The starting design was a 67-residue minibinder modelled against a cysteine protease, whose sequence here may represent a single domain.

Target sequence: MNKCNKVFQDSFGKKGTCVTACIASLLQIDFNEVPRFIDLVEGIEPYQEKANEFYRLIFGFLNDNGYAMARYHYGNKDEYLPFHSDENFFYIVCGTSKRGNDHAVIYNNGFPYHDPHGDDGFVSDPFVAEVIYKVSE

Starting binder sequence: MKRKFKQIEIYKNSIIFTNSNGEEIELTLEEVKERAKENGFDGSSDPKDPKFILDVYKLFVKLFKEK

The predicted pose of the binder on its target:
């Protein structure tokens, strides 16, 4: 995405809405127009099934709105973080927050740009970059 | 029944494509570059270039024909 509207999460900790906020930021829509994916998967066990359903819901929302997402699994920040572009290029980076939990933030062309938590702590040990792009009219 | 969705998972040396029916194709990055070239996609061969993503999606569409 080449534009980003900084949207902040409204829930924290185990029920943190960082992904909902990141998607709202990249699609430039209101927070309330994006499903609260973390709430929709509450109670699913084991964790792998919860994670599978979490991403299924995200892909579904994006596809239903004419978007797709590519997930880059290079395993370290030097391989994800810069994407080579002459223009703004916003994408999601998931990693470990300073609070010790998985967290999603927005990068612009390899630089931290927006932390939906609001404390600008961002993430360490990034494990995936998630690129959203328009695919249909 | 749960819908399945188009997924593109990019690893260091390969890409896994999953269609809305749950069918999977895995290609090496060399195979992706070769097939993109054969289909006239002249974006980037660098997976870190945003233009590469467009070629990968075009290839995804061609890999999963309606049957």
């Amino acid at each position: 995405m080449n534009k980003c509207n900084k949207v902040f999460q409204d829930s924290f900790g185990k029920k943190g809405t960082c992904v909902t906020a990141c998607i709202a930021s990249l699609l430039q829509i209101d927070f309330n127009e994006v499903p609260r994916f973390i709430d929709l998967v509450e109670g699913i066990e084991p964790y792998q099934e919860k994670a599978n359903e979490f991403y299924r819901l995200i892909f579904g929302f994006l596809n239903d709105n004419g978007y797709a997402m590519a997930r880059y699994h290079y395993g370290n920040k030097d391989e994800y973080l810069p994407f080579h572009s002459d223009e703004n290029f916003f994408y999601i980076v998931c990693g470990t927050s300073k609070r010790g939990n998985d967290h999603a933030v927005i990068y612009n062309n390899g630089f931290p740009y927006h932390d939906p938590h609001g404390d600008d702590g961002f993430v360490s040990d990034p494990f995936v970059a998630e690129v959203i792009y328009k695919v249909s009219e | 029944m749960k819908r399945k969705f188009k997924q593109i998972e990019i690893y260091k040396n390969s890409i896994i494509f999953t269609n809305s029916n749950g069918e999977e194709i895995e290609l090496t990055l060399e195979e992706v570059k070769e097939r993109a070239k054969e289909n006239g996609f002249d974006g980037s061969s660098d997976p870190k270039d945003p233009k590469f993503i467009l070629d990968v999606y075009k290839l995804f569409v061609k890999l999963f024909k309606e049957k």

All structures and outcomes described here are computed predictions, plausible but not verified by measurement.

The binder's first strand lay along a target strand, with binder I8 and I10 forming backbone hydrogen bonds to target R71 and, for I10, target H73. Binder E9 and K12 made salt bridges with target R71 and E79, respectively. On one side, the binder's N-terminal loop ran along the helical target residues from E53 to D64. On the other, its second helix set P50, I53 and Y57 against a largely hydrophobic surface that included target Y72, F89, Y133 and V135.

Each variant was made from the running best, initially the starting design. All changes refer to binder residues.

## Variant 1: K2P and K6S

Binder K2 had formed a salt bridge with target E53 and lain against the like-charged R56, while binder K6 made a backbone hydrogen bond to target N63. The predictions indicated that this variant should bind about as well as the running best. Neither new residue kept a steady contact, and binder R3 lost its bonds to target R56 and D64. These polar contacts apparently contributed little net benefit in the starting design. Neither change was kept.

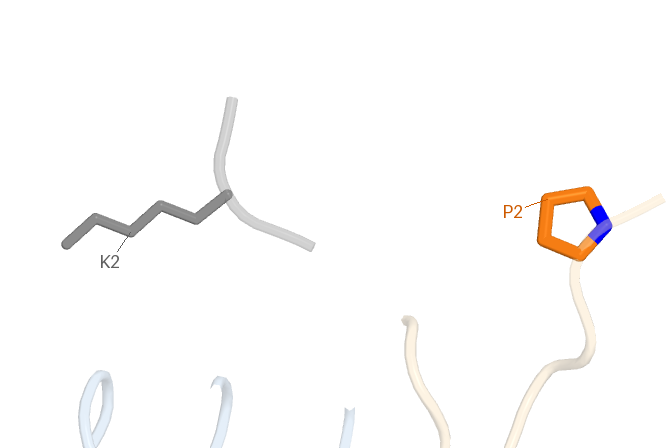
K2P with the old binder laid onto the new pose, the old side chain gray and the new one orange; target residues, blue in other close-ups, are too distant to be drawn. Only one of the repeated predictions is pictured each time, with dashes for its possible hydrogen bonds; the description keeps to bonds found in a majority of the models.

## Variant 2: R3E and E9R

Both changes reversed a charge. Binder R3 had made a salt bridge with target D64 and a backbone hydrogen bond to R56, and binder E9 had paired with target R71 and hydrogen-bonded to H73. In the model, the variant seemed to bind less strongly than the running best, and it was set aside. It could not be placed reliably on the target. Repulsion from the former salt-bridge partners was a plausible cause, although the two changes were not separated.

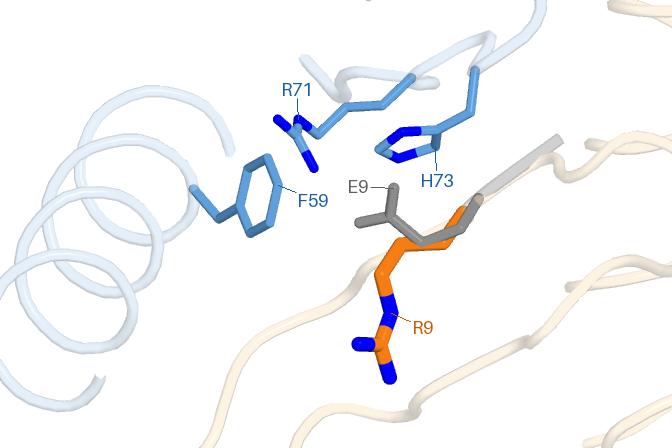
E9R with target F59, R71 and H73.

## Variant 3: Q7S and P50Y

Binder Q7 had rested on target F59, and binder P50 on target F89. Together, Q7S and P50Y were expected to weaken binding and were dropped. No dependable binding geometry emerged. Serine may have been too short to cover target F59, or tyrosine too bulky for the space proline had occupied.

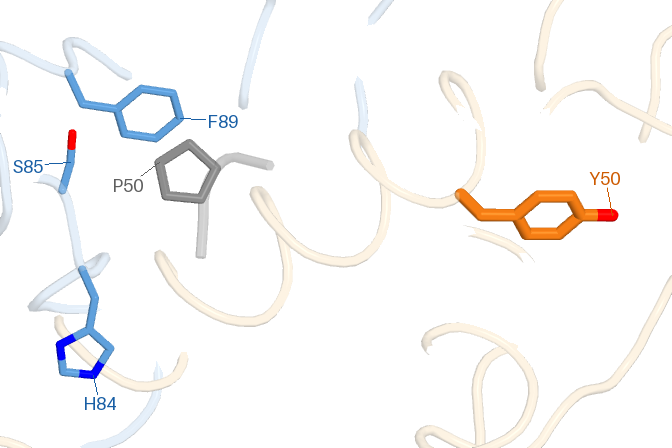
P50Y, with the variant laid onto the earlier design's pose, beside target H84, S85 and F89.

## Variant 4: K2G and P47V

Binder K2 had contacted target E53 and R56, and binder P47 had made a backbone hydrogen bond to target Y72. Under K2G and P47V, predicted affinity held roughly steady, and the starting design remained the running best. Valine preserved the hydrogen bond, as suited a main-chain contact. Glycine made no lasting contact, and binder I53 left target V131. Lysine at position 2 again appeared dispensable in this background.

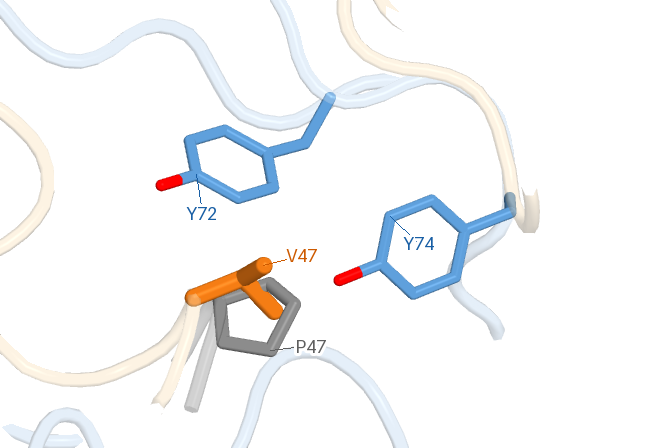
P47V with target Y72 and Y74.

## Variant 5: E9W and Y57M

Binder E9 had engaged target R71 and H73, while binder Y57 lay against target A68, Y133 and V135. The model indicated that this variant should bind far less tightly than the running best, and it was discarded. Its position on the target was uncertain. Losing a salt bridge on the strand and an aromatic ring on the helix may have loosened both regions, but neither change could be blamed individually.

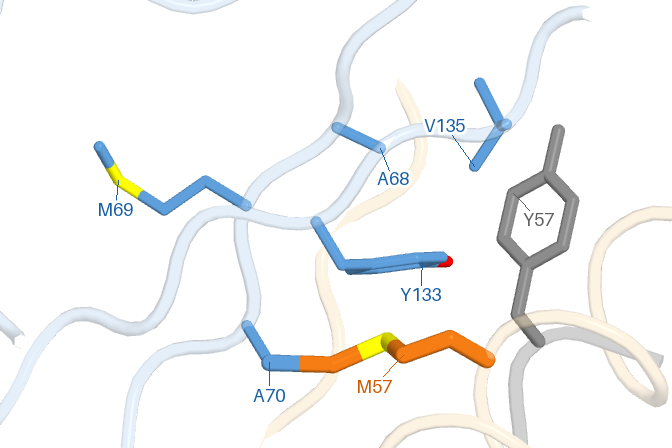
Y57M with target A68, M69, A70, Y133 and V135.

## Variant 6: Q7H and D46L

Binder Q7 had touched target F59, whereas binder D46 sat in a loop without a consistent target contact. The variant seemed, by prediction, to bind far more strongly than the running best, and both changes were carried forward.

Binder H7 still lay on target F59, and binder L46 gained no steady partner. Nearby, binder I8 added a backbone hydrogen bond with target M69 and binder K6 settled against target N63, while farther away binder I53 lost contact with target V131. The histidine ring may have fitted the phenylalanine better and helped extend the strand pairing. Removing the charge at position 46 could also have helped indirectly, so the credit remained with the pair.

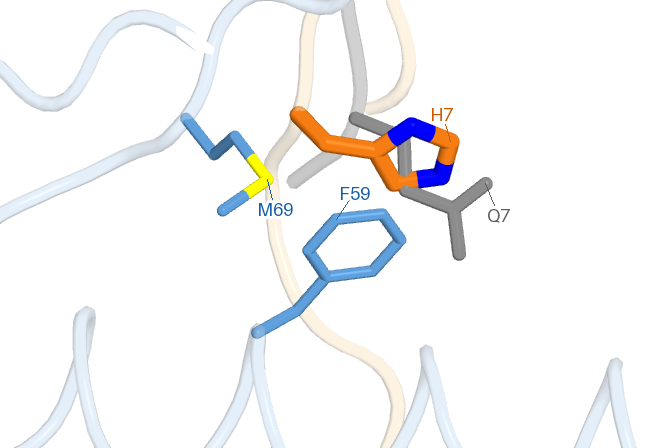
Q7H with target F59 and M69.

## Variant 7: K48F

In the running best, binder loop residue K48 had leaned on target P82 and shared a backbone hydrogen bond with target F83. K48F was expected to improve binding, and it joined Q7H and D46L in the running best.

The phenylalanine only grazed target Y74 and F83. However, binder P50 now reached target F83 and binder L54 reached target Y133, although binder I53 left target Y72. The benefit may therefore have come from reseating the second helix on this aromatic surface, more than from the new ring's own contacts.

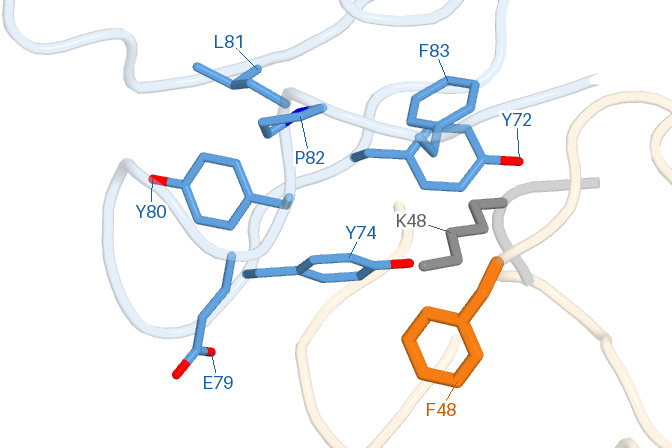
K48F with target Y72, Y74, E79, Y80, L81, P82 and F83.

## Variant 8: K6S and Y57H

Binder K6 had both rested on target N63 and made a backbone hydrogen bond to it, and binder Y57 had covered target Y133 and V135. Under K6S and Y57H, computed affinity went down, and neither was kept. Histidine retained the tyrosine's contacts and added a hydrogen bond to target Y133. Serine kept only the backbone bond, binder K2 lost target E53 and R56, and binder F5 gained target A68 and V135. The pattern suggested a disturbed N-terminal loop.

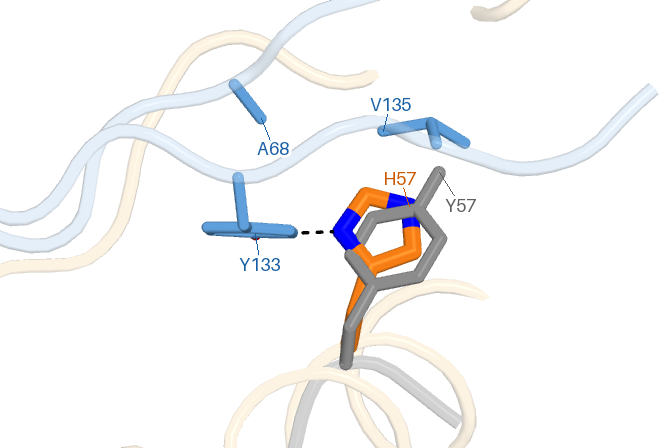
Y57H with target A68, Y133 and V135.

## Variant 9: K6S and P47I

Binder K6 had lain against target N63, while binder P47 by now only brushed target Y72 and Y74. By prediction, this variant should have bound much less tightly than the running best, which it did not replace. Isoleucine made only glancing contact with target Y72. Serine again kept the backbone bond without the packing, and binder K2 again lost target E53 and R56. New contacts, from binder F48 to target Y72 and L81 and from the binder F5 backbone to target N63, apparently did not compensate.

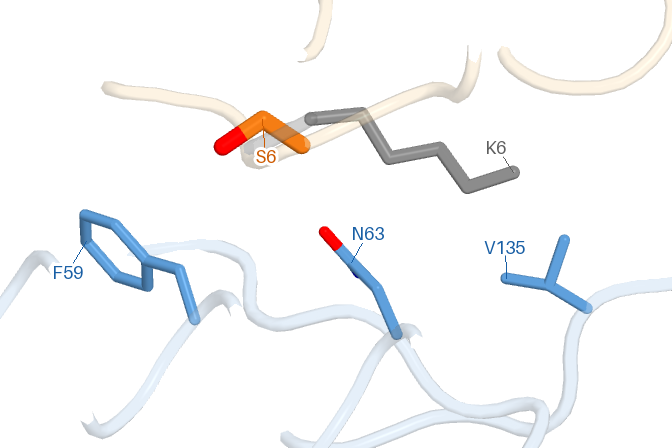
K6S with target F59, N63 and V135.

## Variant 10: K6S

Here the only change was to binder K6, the neighbour of target N63. In the model, the variant seemed to bind far less strongly than the running best and was rejected. The backbone hydrogen bond survived, but the packing on target N63 disappeared, as did the contacts of binder K2 with target E53 and R56. The long lysine side chain probably helped seat the loop. It had packed on target N63 only since variant 6, which might explain why serine was tolerated in variant 1.

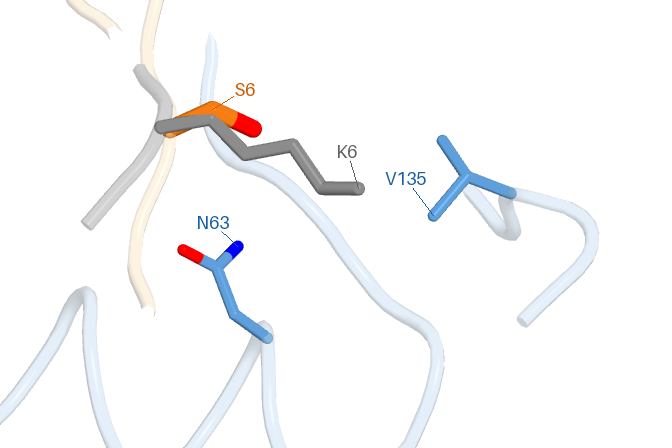
K6S with target N63 and V135.

## Variant 11: R3M and F48Y

Binder R3 had bonded to target R56 and D64, and binder F48 had skimmed target Y74 and F83. R3M with F48Y was expected to weaken binding greatly and was not adopted. Methionine lay against target N52, R56 and F59, and tyrosine against target Y74. The arginine's salt bridge and backbone bond were gone, along with the contacts of binder K2. The added packing probably could not replace the loop's polar anchoring, though a cost from F48Y was not excluded.

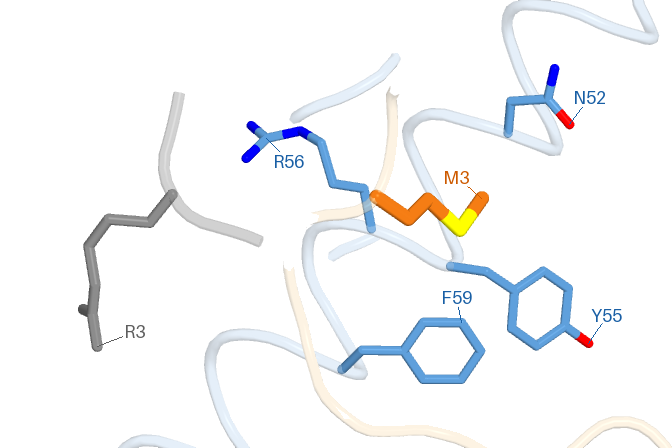
R3M, with the old binder laid onto the new pose, beside target N52, Y55, R56 and F59.

## Variant 12: S20E and K33R

Neither binder S20, in a loop, nor binder K33, in the first helix, had made a steady target contact. Under S20E and K33R, modelled affinity fell, so the running best stood. The new residues also lacked target partners. Binder F48 gained target Y72, but binder P50 lost target F83 and binder L54 lost target Y133. Poorer seating of the second helix was a possible cause, with no evident link to either change.

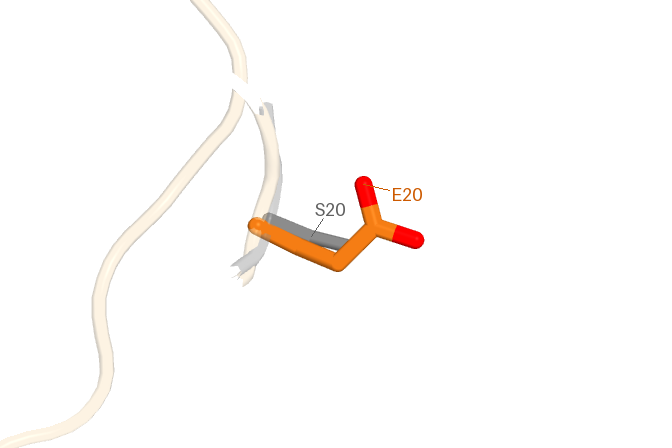
S20E, with no target residue near enough to be drawn.

## Variant 13: S20E and Y57H

Binder S20 had lain outside the interface, and binder Y57 against target Y133 and V135. The calculations indicated that this variant should bind about as well as the running best, which was retained. Glutamate found no partner, while histidine kept both contacts and hydrogen-bonded to target Y133. A smaller, polar aromatic ring thus appeared adequate at position 57.

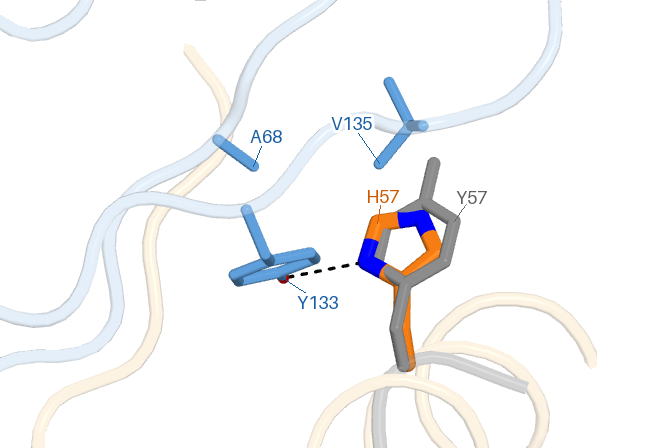
Y57H with target A68, Y133 and V135.

## Variant 14: S20E

Binder S20, which had no regular target partner, was changed alone. The variant seemed to bind less strongly than the running best in the predictions and was not kept. Glutamate remained off the interface, and binder K6 no longer packed against target N63. The contacts did not explain how this arose. Comparison with variant 13 hinted that Y57H had offset the cost.

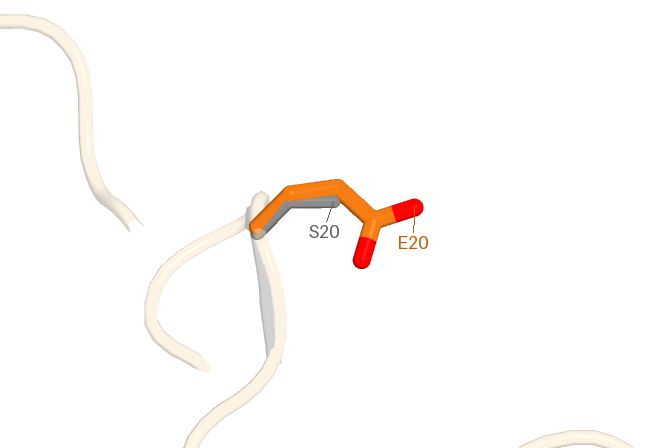
S20E, with no target residue within drawing distance.

## Variant 15: K6S and S20E

Binder K6 had contacted target N63, whereas binder S20 had no steady contact. K6S with S20E was expected to weaken binding, and the pair was dropped. Serine kept the backbone bond and added another hydrogen bond to target N63, but lacked the lysine's packing. Binder L54 lost target Y133. The added bond and the surviving contacts of binder K2 may explain why the setback was milder than with K6S alone.

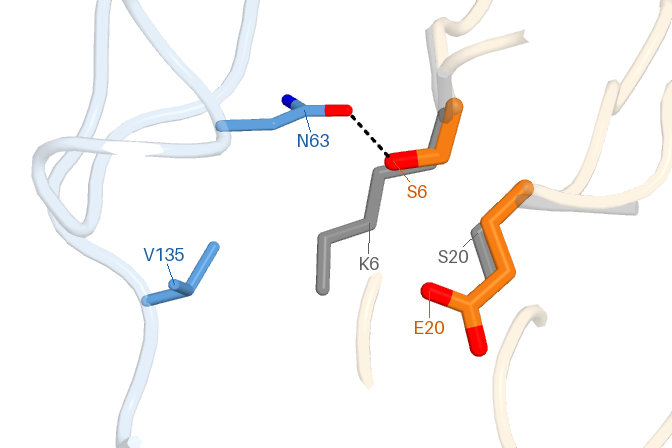
K6S and S20E with target N63 and V135.

## Variant 16: F5V

Binder F5 had spread across target R56, F59, G60 and N63. Under F5V, predicted affinity went down, and phenylalanine was retained. Valine reached only target R56 and F59. A glycine in a helix leaves a shallow hollow that a flat ring can cover, and valine was probably too short to do so at target G60.

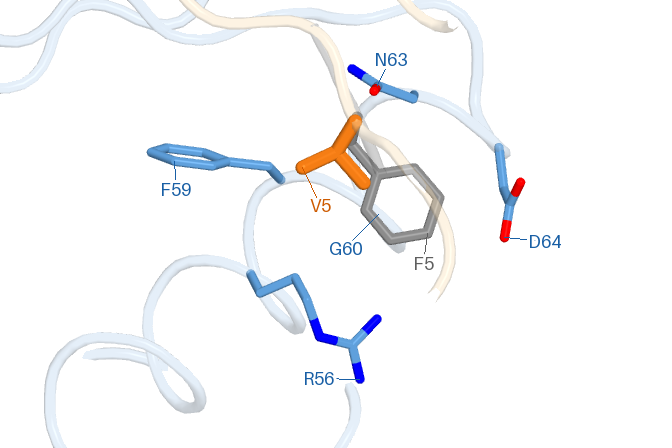
F5V with target R56, F59, G60, N63 and D64.

## Final design

The overall best was variant 7, which carried Q7H, D46L and K48F. It was predicted to bind far better than the starting design, and its interface was modelled with confidence.

Final binder sequence: MKRKFKHIEIYKNSIIFTNSNGEEIELTLEEVKERAKENGFDGSSLPFDPKFILDVYKLFVKLFKEK

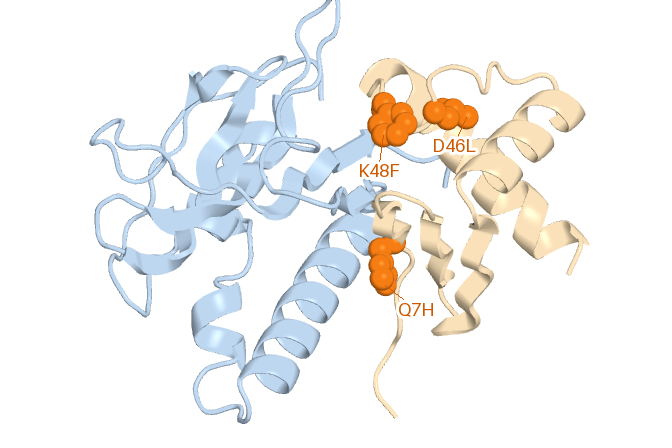
The whole final complex, with the target pale blue, the binder pale orange and the side chains that differ from the start as orange spheres.

## What the predictions favored

The predictions favored a binder strand paired through I8 and I10 with the backbone of target M69, R71 and H73. The best design kept acidic binder E9 opposite target R71 and basic binder K12 opposite target E79. Histidine at binder position 7, against target F59, was favored together with leucine at position 46.

Along the target helix, the preferred binder loop had arginine at position 3 for target D64, a large aromatic ring at position 5 over target G60, and the long side chain of lysine at position 6 against target N63. Across the strand, phenylalanine at binder position 48 accompanied hydrophobic packing of binder P50, I53, L54 and Y57 on target F83, F89, V131, Y133 and V135. Histidine appeared to be a workable alternative at binder position 57.

The single changes to avoid in the final design were K6S, F5V and S20E, the last despite lying outside the interface. The predictions also disfavored Q7S with P50Y, and every pair of changes that removed the charged side chain of binder R3 or E9.